# Nanobody mutations against a Defective in cullin neddylation protein

The target was the Defective in cullin neddylation protein from Neocallimastigaceae.

Target sequence: MDFFRSMKNKIPSLREELNDSEIFKKIYRFAFLFGRQETQRSLELDIAIGLWQLLLPNKFKHLELWCDYLQNEYKRAISRDTWNLLLEFVNTVDEKMTNYDADGAWPVLIDNFVEYAKPIINNEN

Starting nanobody, numbered sequentially rather than by an antibody scheme: QVQLQESGGGLVQPGGSLRLSCAASGSTIRGLILGWYRQPPGKQREWVATIIRTWLKYYADSVKGRFAISRDNAKNTVYLQMNDLKPEDTAVYYCNAYNLLTDSWGQGTQVTVSS

The two are predicted to dock like this:
């Protein structure tokens, strides 16, 4: 049974609760642990991308750009800190990333994504 | 909401091949997880295959090596190539598209494998 089919079966029971931002945050953070192999501390990139596409539609405008960047440029497993801080990034940084603080406590991967993404986003019509 | 319509079903002899298509309308499939399910006569619907993006693919054991799922986001379509068909593959085949917010199903297409 693949992992994503198992998640699909749970979604109907969760939908009402997912409107609460604190409950969503807990479910989001739990998804890392659920998707991670028990012998490893990090989440495999393919699984992380699938989970982001499952959990973040309509929450992260640049979701597809983020997933493409990871697939093409980063190509490594996702740490728990990066997983958790991406949701923080989604919730606090504006769509054009004008309030992003490069001196803040962001993972290097998110810093690098912002540098990659800003020219693309700001040059769009 | 995405609306899904399967096509490509039919009658085929054992060992034959069919390619199912599932055309999506109303919205893009790009951000959705796509799959194929089937319901054999008198049985419960069962999972066949899943594709995430264009390359992360999973298959039920009963179809591994014979079936191949693919998607073309530009054409808003998902496919199931079915090779080396067997009588036990006879079923109504449904495509499915989902994420956290939506879970959409097609109407199904009949595949019958009979000599």
């Amino acid at each position: 049974m693949d992992f994503f089919r198992s998640m699909k079966n749970k979604i109907p029971s969760l939908r009402e609760e997912l409107n609460d931002s604190e409950i969503f945050k807990k479910i989001y953070r739990f998804a890392f642990l659920f998707g991670r192999q028990e012998t490893q501390r990090s989440l495999e990139l393919d699984i992380a991308i699938g989970l982001w596409q499952l959990l973040l539609p309509n929450k992260f405008k640049h979701l597809e750009l983020w997933c493409d960047y990871l697939q093409n440029e980063y190509k490594r497993a996702i740490s728990r800190d990066t997983w958790n801080l991406l949701l923080e990034f989604v919730n606090t940084v504006d769509e054009k990333m004008t309030n992003y603080d490069a001196d803040g406590a962001w993972p290097v991967l998110i810093d690098n994504f912002v540098e990659y993404a800003k020219p693309i986003i700001n040059n769009e019509n | 909401q995405v609306q899904l319509q399967e096509s490509g079903g039919g009658l085929v002899q054992p060992g034959g091949s069919l390619r199912l298509s599932c055309a999506a309308s109303g919205s893009t499939i790009r951000g959705l997880i796509l799959g194929w399910y089937r319901q054999p006569p008198g049985k419960q619907r069962e999972w066949v295959a899943t594709i995430i993006r264009t390359w992360l693919k999973y298959y039920a054991d009963s179809v591994k090596g014979r079936f191949a799922i693919s998607r073309d986001n530009a054409k808003n379509t998902v496919y199931l190539q079915m090779n080396d068909l067997k009588p036990e593959d006879t079923a109504v085949y449904y495509c499915n598209a989902y994420n956290l917010l939506t879970d959409s199903w097609g109407q199904g297409t009949q595949v019958t494998v009979s000599s």

All structures and effects on binding were computed, and none was tested experimentally.

## Leu101Tyr

With the starting nanobody as the baseline, Leu101Tyr raised predicted affinity. In CDR3, leucine had rested against target Pro57 and Asn58, whereas tyrosine only grazed Arg15, Asn58 and Lys59. The benefit may have been indirect: among other shifts, binder Arg53 gained a hydrogen bond to target Gln53. This design became the template, the best so far and the basis for further mutation.

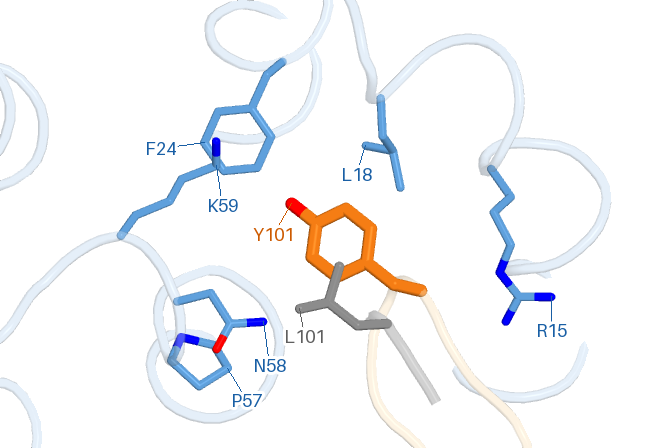
Leu101Tyr, with the old side chain gray, the new one orange and target residues, including Arg15, Pro57 and Asn58, blue. Here and below, any dashes link polar atoms that lie close in one sampled model; the description keeps to bonds found in a majority of the models.

## Leu100Ile

Leu100Ile seemed to leave modeled affinity about where it was. Both isomers contacted target Ile11, Leu18 and Leu55 from CDR3, suggesting that this hydrophobic patch accepted either branching pattern. The template was unchanged.

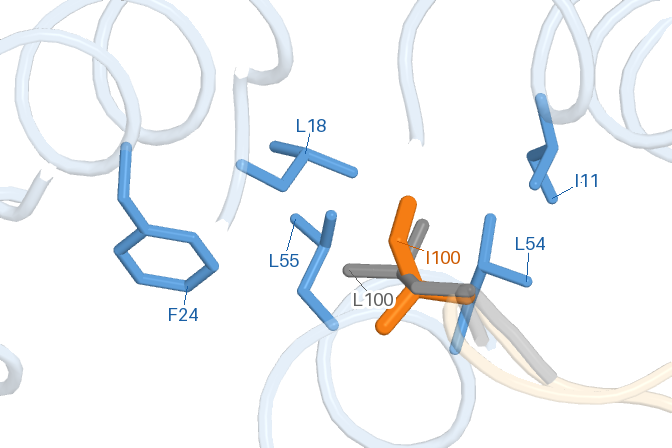
Leu100Ile beside target Ile11, Leu18, Leu54 and Leu55.

## Leu32Phe

With Leu32Phe adopted, the target was predicted to be held more tightly. The CDR1 leucine had made no consistent contact, and phenylalanine only brushed target Gln53. The ring may instead have adjusted its loop, since a backbone hydrogen bond to that glutamine passed from binder Gly31 to Arg30. The mutation was carried forward.

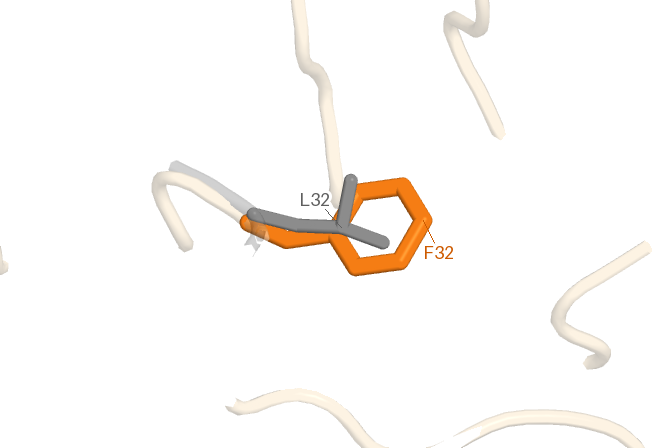
Leu32Phe, with no target residue near enough to be drawn.

## Arg53Pro

When the binder carried Arg53Pro, its computed affinity fell sharply. The CDR2 arginine had formed salt bridges with target Glu64 and Asp68, hydrogen-bonded to Gln53 and lain against Ile49 and Cys67. The proline design could not be placed reliably, plausibly because proline offers neither charge nor hydrogen-bond donors and constrains the backbone. Arginine was retained.

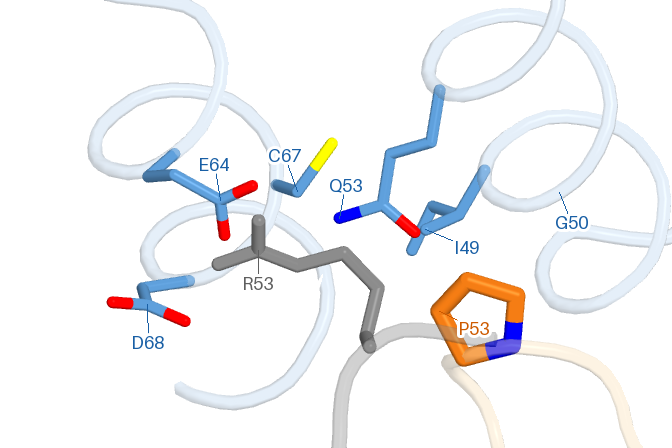
Arg53Pro among target Gln53, Glu64, Cys67 and Asp68.

## Thr102Trp

In the predictions, Thr102Trp appeared roughly neutral. Both residues merely skimmed target Arg15, so the large indole added no substantial contact to CDR3. The template kept threonine.

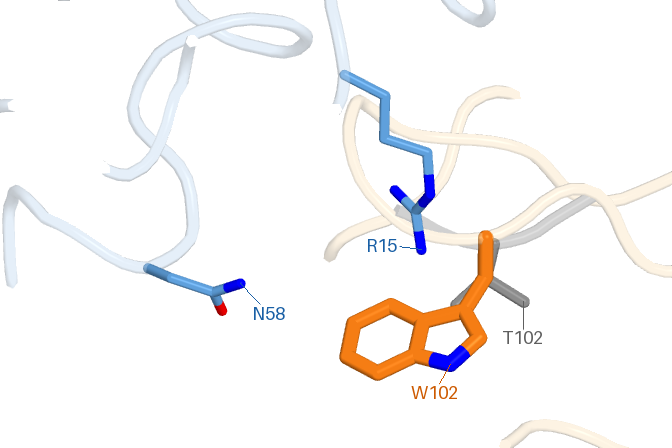
Thr102Trp near target Arg15 and Asn58.

## Tyr58Ile

With Tyr58Ile, the binder was expected to bind far less tightly. The CDR2 tyrosine had leaned on target Met1, and isoleucine left the binding geometry uncertain. A short, branched side chain may have lacked the necessary reach. The mutation was discarded.

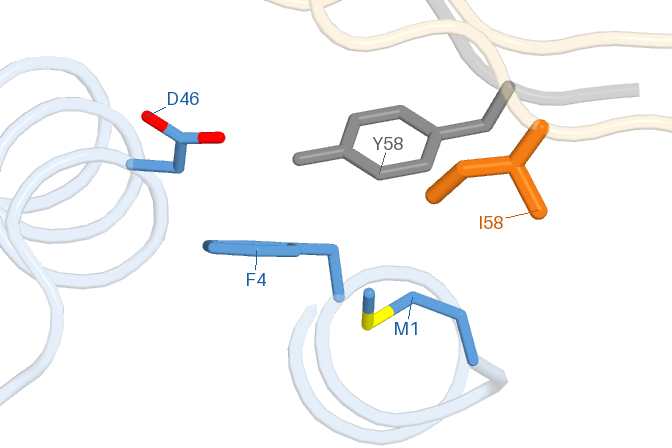
Tyr58Ile near target Met1, Phe4 and Asp46.

## Trp55Leu

Relative to the template, Trp55Leu greatly lowered predicted affinity. The CDR2 tryptophan had covered target Ile49, Cys67 and Gln71 and hydrogen-bonded to the last, whereas leucine scarcely reached Gln71. Binder Arg53 exchanged its hydrogen bond to target Gln53 for one to Gln71, which apparently could not compensate for the missing indole. Tryptophan stayed.

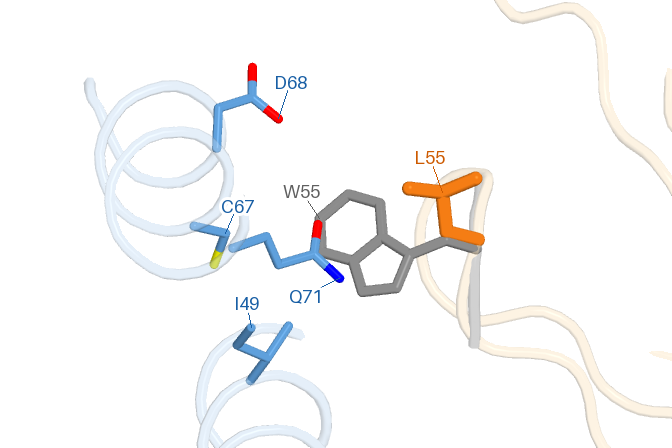
Trp55Leu beside target Ile49, Cys67 and Gln71.

## Tyr58Phe

Tyr58Phe seemed to leave modeled affinity much lower. Phenylalanine preserved the contact with target Met1 and added Phe4, so local contacts did not explain the drop. Farther away, binder Arg30 lost its backbone hydrogen bond to target Gln53, and binder Trp55 parted from target Cys67. The template was kept.

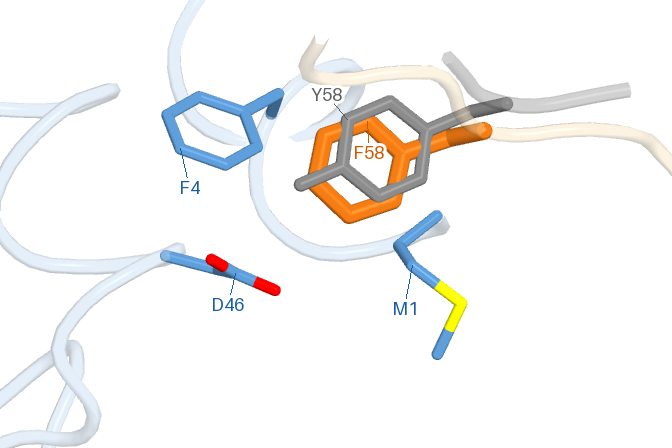
Tyr58Phe near target Met1, Phe4 and Asp46.

## Leu100Tyr

With Leu100Tyr in place, the target was predicted to be held more tightly. Leucine had contacted target Ile11, Leu18, Leu54 and Leu55. Tyrosine kept Ile11 and Leu55 and reached Phe24 and Ile27, while the backbone hydrogen bond switched from target Arg15 to Leu54. The longer aromatic side chain probably filled this hydrophobic site better than either aliphatic isomer. This design became the template.

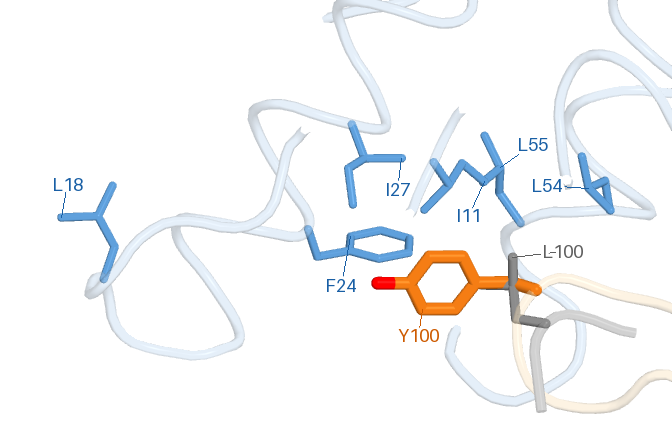
Leu100Tyr among target Ile11, Phe24, Ile27 and Leu55.

## Ile52Phe

Once the binder carried Ile52Phe, its computed affinity fell steeply. The CDR2 isoleucine had nestled against target Phe4, Gly50 and Gln53, and phenylalanine yielded no dependable model of the complex. Glycine lets a side chain approach a helix closely, so there may have been no room for a ring. Isoleucine was retained.

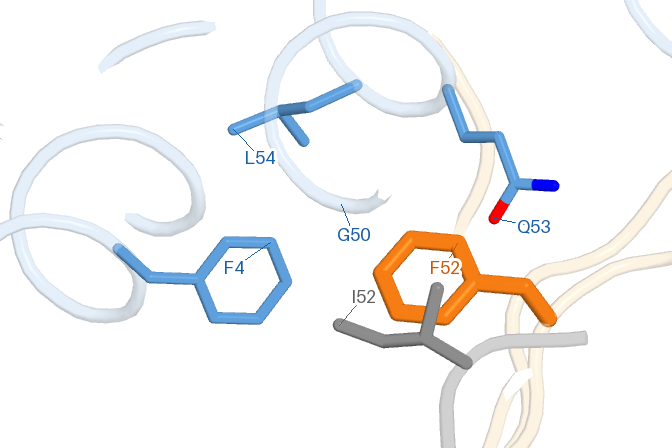
Ile52Phe beside target Phe4, Gly50 and Gln53.

## Tyr98Phe

According to the models, Tyr98Phe appeared to have little effect on binding. The CDR3 ring still lay against target Phe4, Arg5, Lys8 and Leu54, although hydrogen bonds to Asp2 and the Arg5 backbone disappeared. The ring therefore seemed to matter more than its hydroxyl. The template kept tyrosine.

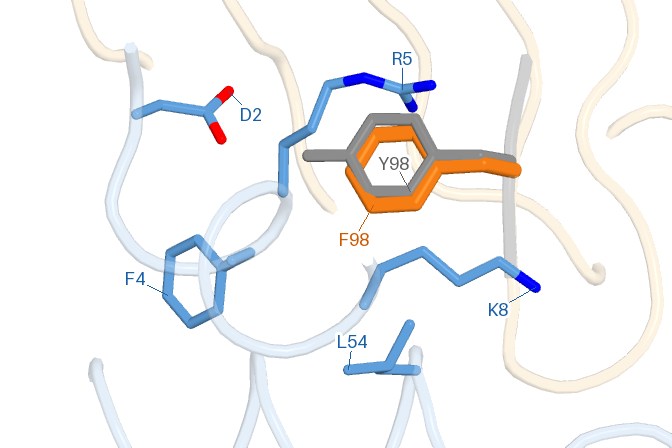
Tyr98Phe among target Asp2, Phe4, Arg5, Lys8 and Leu54.

## Asn96Ile, Tyr101Leu and Thr102Tyr

With Asn96Ile, Tyr101Leu and Thr102Tyr together, the binder was expected to bind more tightly. Position 96 traded a hydrogen bond to target Arg5 for packing against Lys8, whose long aliphatic stem can suit isoleucine. The restored binder Leu101 kept the contact with target Asn58, and the backbone at both 101 and 102 gained hydrogen bonds to target Arg15. CDR3 may have settled more closely around that arginine, but no single mutation could be credited. All three entered the template.

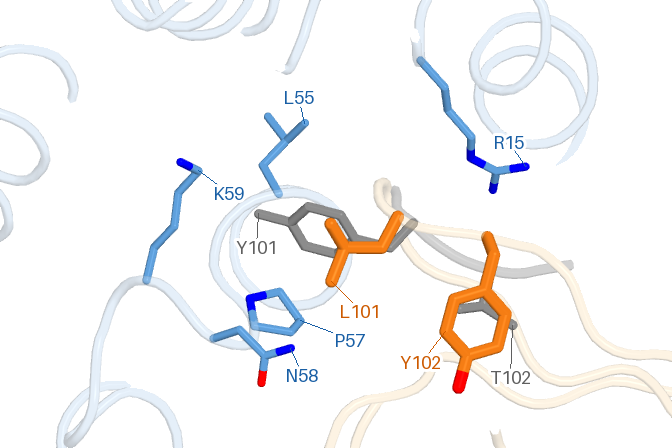
Tyr101Leu and Thr102Tyr near target Arg15, Pro57 and Asn58.

## Arg30Ser

Against the template, Arg30Ser kept predicted affinity near baseline. Serine gave up the packing and salt bridge with target Glu64 but preserved the backbone hydrogen bond to Gln53, suggesting that this CDR1 charge contributed little overall. The mutation was not carried forward.

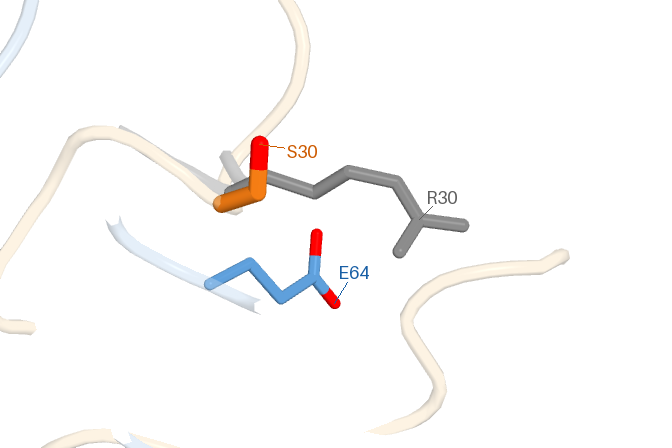
Arg30Ser beside target Glu64.

## Tyr58Phe on the updated template

On this template, Tyr58Phe seemed to leave modeled affinity far lower. Both rings contacted target Met1 and Phe4, but binder Ile33, Trp55 and Leu56 lost contact with target Gln53, Cys67 and Ile49, respectively. The repeated penalty implied a role for the hydroxyl, although no hydrogen bond to the target accounted for it. Tyrosine stayed.

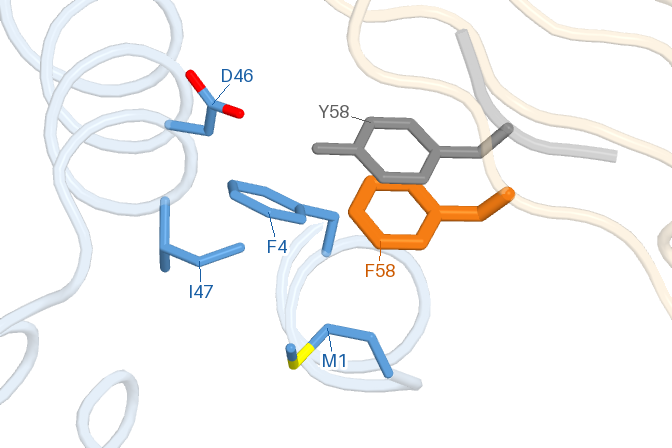
Tyr58Phe near target Met1, Phe4, Asp46 and Ile47.

## Ile52Met

Were Ile52Met adopted, the target would be held much more weakly, the models predicted. Isoleucine had fitted against target Phe4, Gly50 and Gln53, whereas the methionine design found no well-defined placement. Since flexible methionine fared poorly like phenylalanine, the site probably required a compact, branched shape as well as hydrophobicity. The template was unchanged.

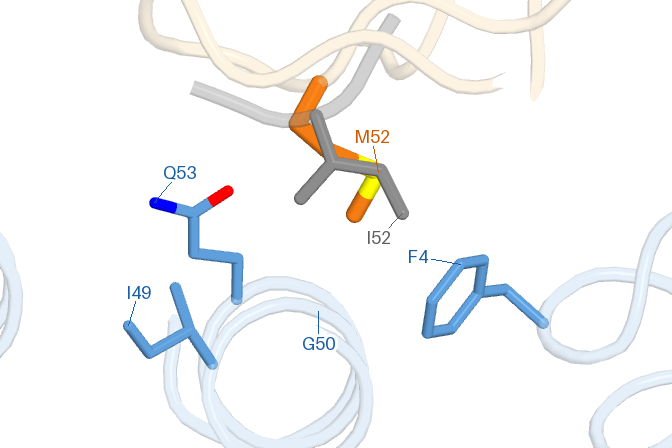
Ile52Met beside target Phe4, Ile49, Gly50 and Gln53.

## Ile33Gln

When the binder carried Ile33Gln, its computed affinity dropped substantially. The CDR1 isoleucine had pressed against target Gln53 and Leu54, and with glutamine the complex could not be modeled with confidence. Burying a polar amide beside the target leucine may have been costly. The mutation was discarded.

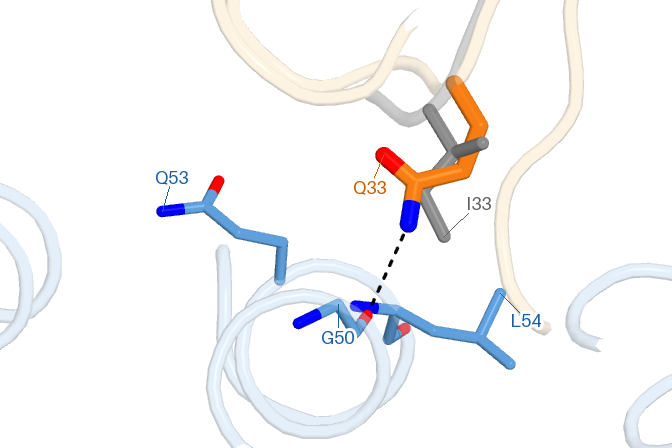
Ile33Gln beside target Gly50, Gln53 and Leu54.

## Trp55Gln

In the predictions, Trp55Gln appeared to compromise binding severely. The packing against target Ile49, Cys67 and Gln71 and the hydrogen bond to Gln71 dwindled to a marginal contact with that residue. Neither polar glutamine nor nonpolar leucine had substituted for tryptophan, suggesting a need for its broad surface, perhaps together with its hydrogen-bond donor. Tryptophan was retained.

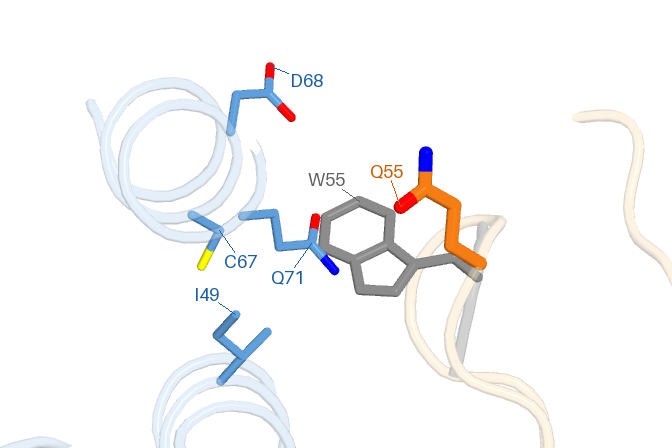
Trp55Gln beside target Ile49, Cys67 and Gln71.

## Tyr100Leu, Leu101Arg and Tyr102Asn

With Tyr100Leu, Leu101Arg and Tyr102Asn, the binder was expected to bind far less tightly. All three positions kept their backbone hydrogen bonds to target Arg15, but position 100 lost target Phe24, Pro57 and Lys59 while regaining Ile11. Binder Arg101 left target Asn58, hydrogen-bonded to Asn19 and brought its positive charge close to Lys59. Reduced packing and repulsion may both have contributed, though the mutations were not separated. The template was kept.

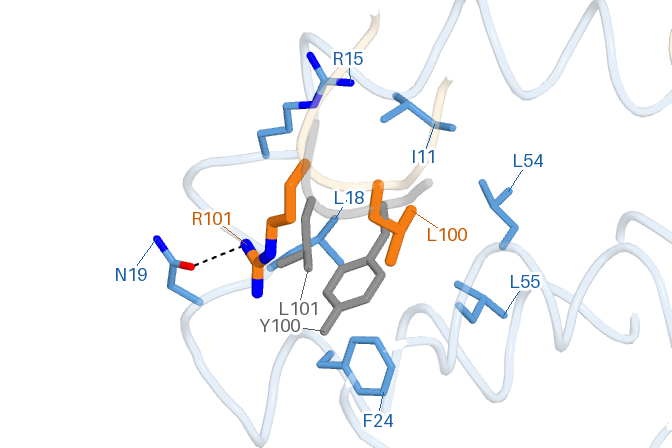
Tyr100Leu and Leu101Arg among target Ile11, Arg15, Asn19 and Phe24.

## The final design

The best design carried Leu32Phe, Asn96Ile, Leu100Tyr and Thr102Tyr, with position 101 returned to its original leucine. It was predicted to bind far better than the starting nanobody, and its interface was modeled with confidence.

Final sequence: QVQLQESGGGLVQPGGSLRLSCAASGSTIRGFILGWYRQPPGKQREWVATIIRTWLKYYADSVKGRFAISRDNAKNTVYLQMNDLKPEDTAVYYCIAYNYLYDSWGQGTQVTVSS

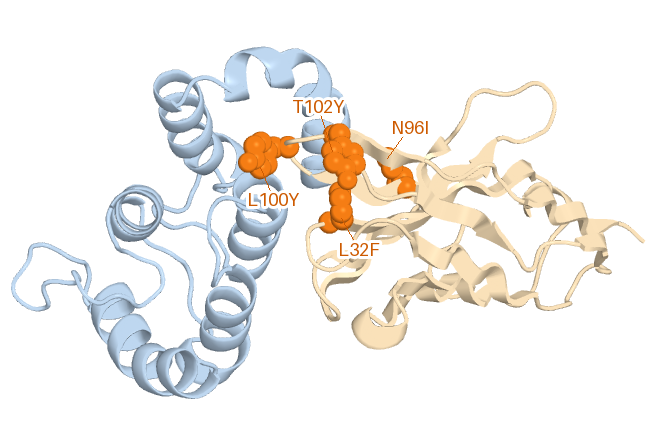
The final complex, with the target pale blue, the binder pale orange and side chains that differ from the start as orange spheres.

## What the predictions favored

CDR1 and CDR2 appeared to anchor the binder on the target helices bearing Gly50 and Asp68. The predictions favored compact, hydrophobic isoleucines at binder positions 33 and 52, arginine at 53 facing the target's acidic Glu64 and Asp68, tryptophan at 55 against target Ile49, Cys67 and Gln71, and tyrosine, hydroxyl included, at 58. Phenylalanine was preferred at binder position 32 despite minimal contact.

In CDR3, they favored tyrosine at 100, reaching the hydrophobic site around target Phe24, and the combination of binder Ile96, Leu101 and Tyr102, with the loop backbone bonded to target Arg15. The binder's charge at 30 and hydroxyl at 98 seemed dispensable.

The predictions argued against a polar amide at binder position 33, longer or bulkier residues at 52, proline at 53, smaller residues at 55 and removal of the hydroxyl at 58. They also disfavored replacing the tyrosines at 100 and 102 with smaller residues while placing a positive charge near target Lys59.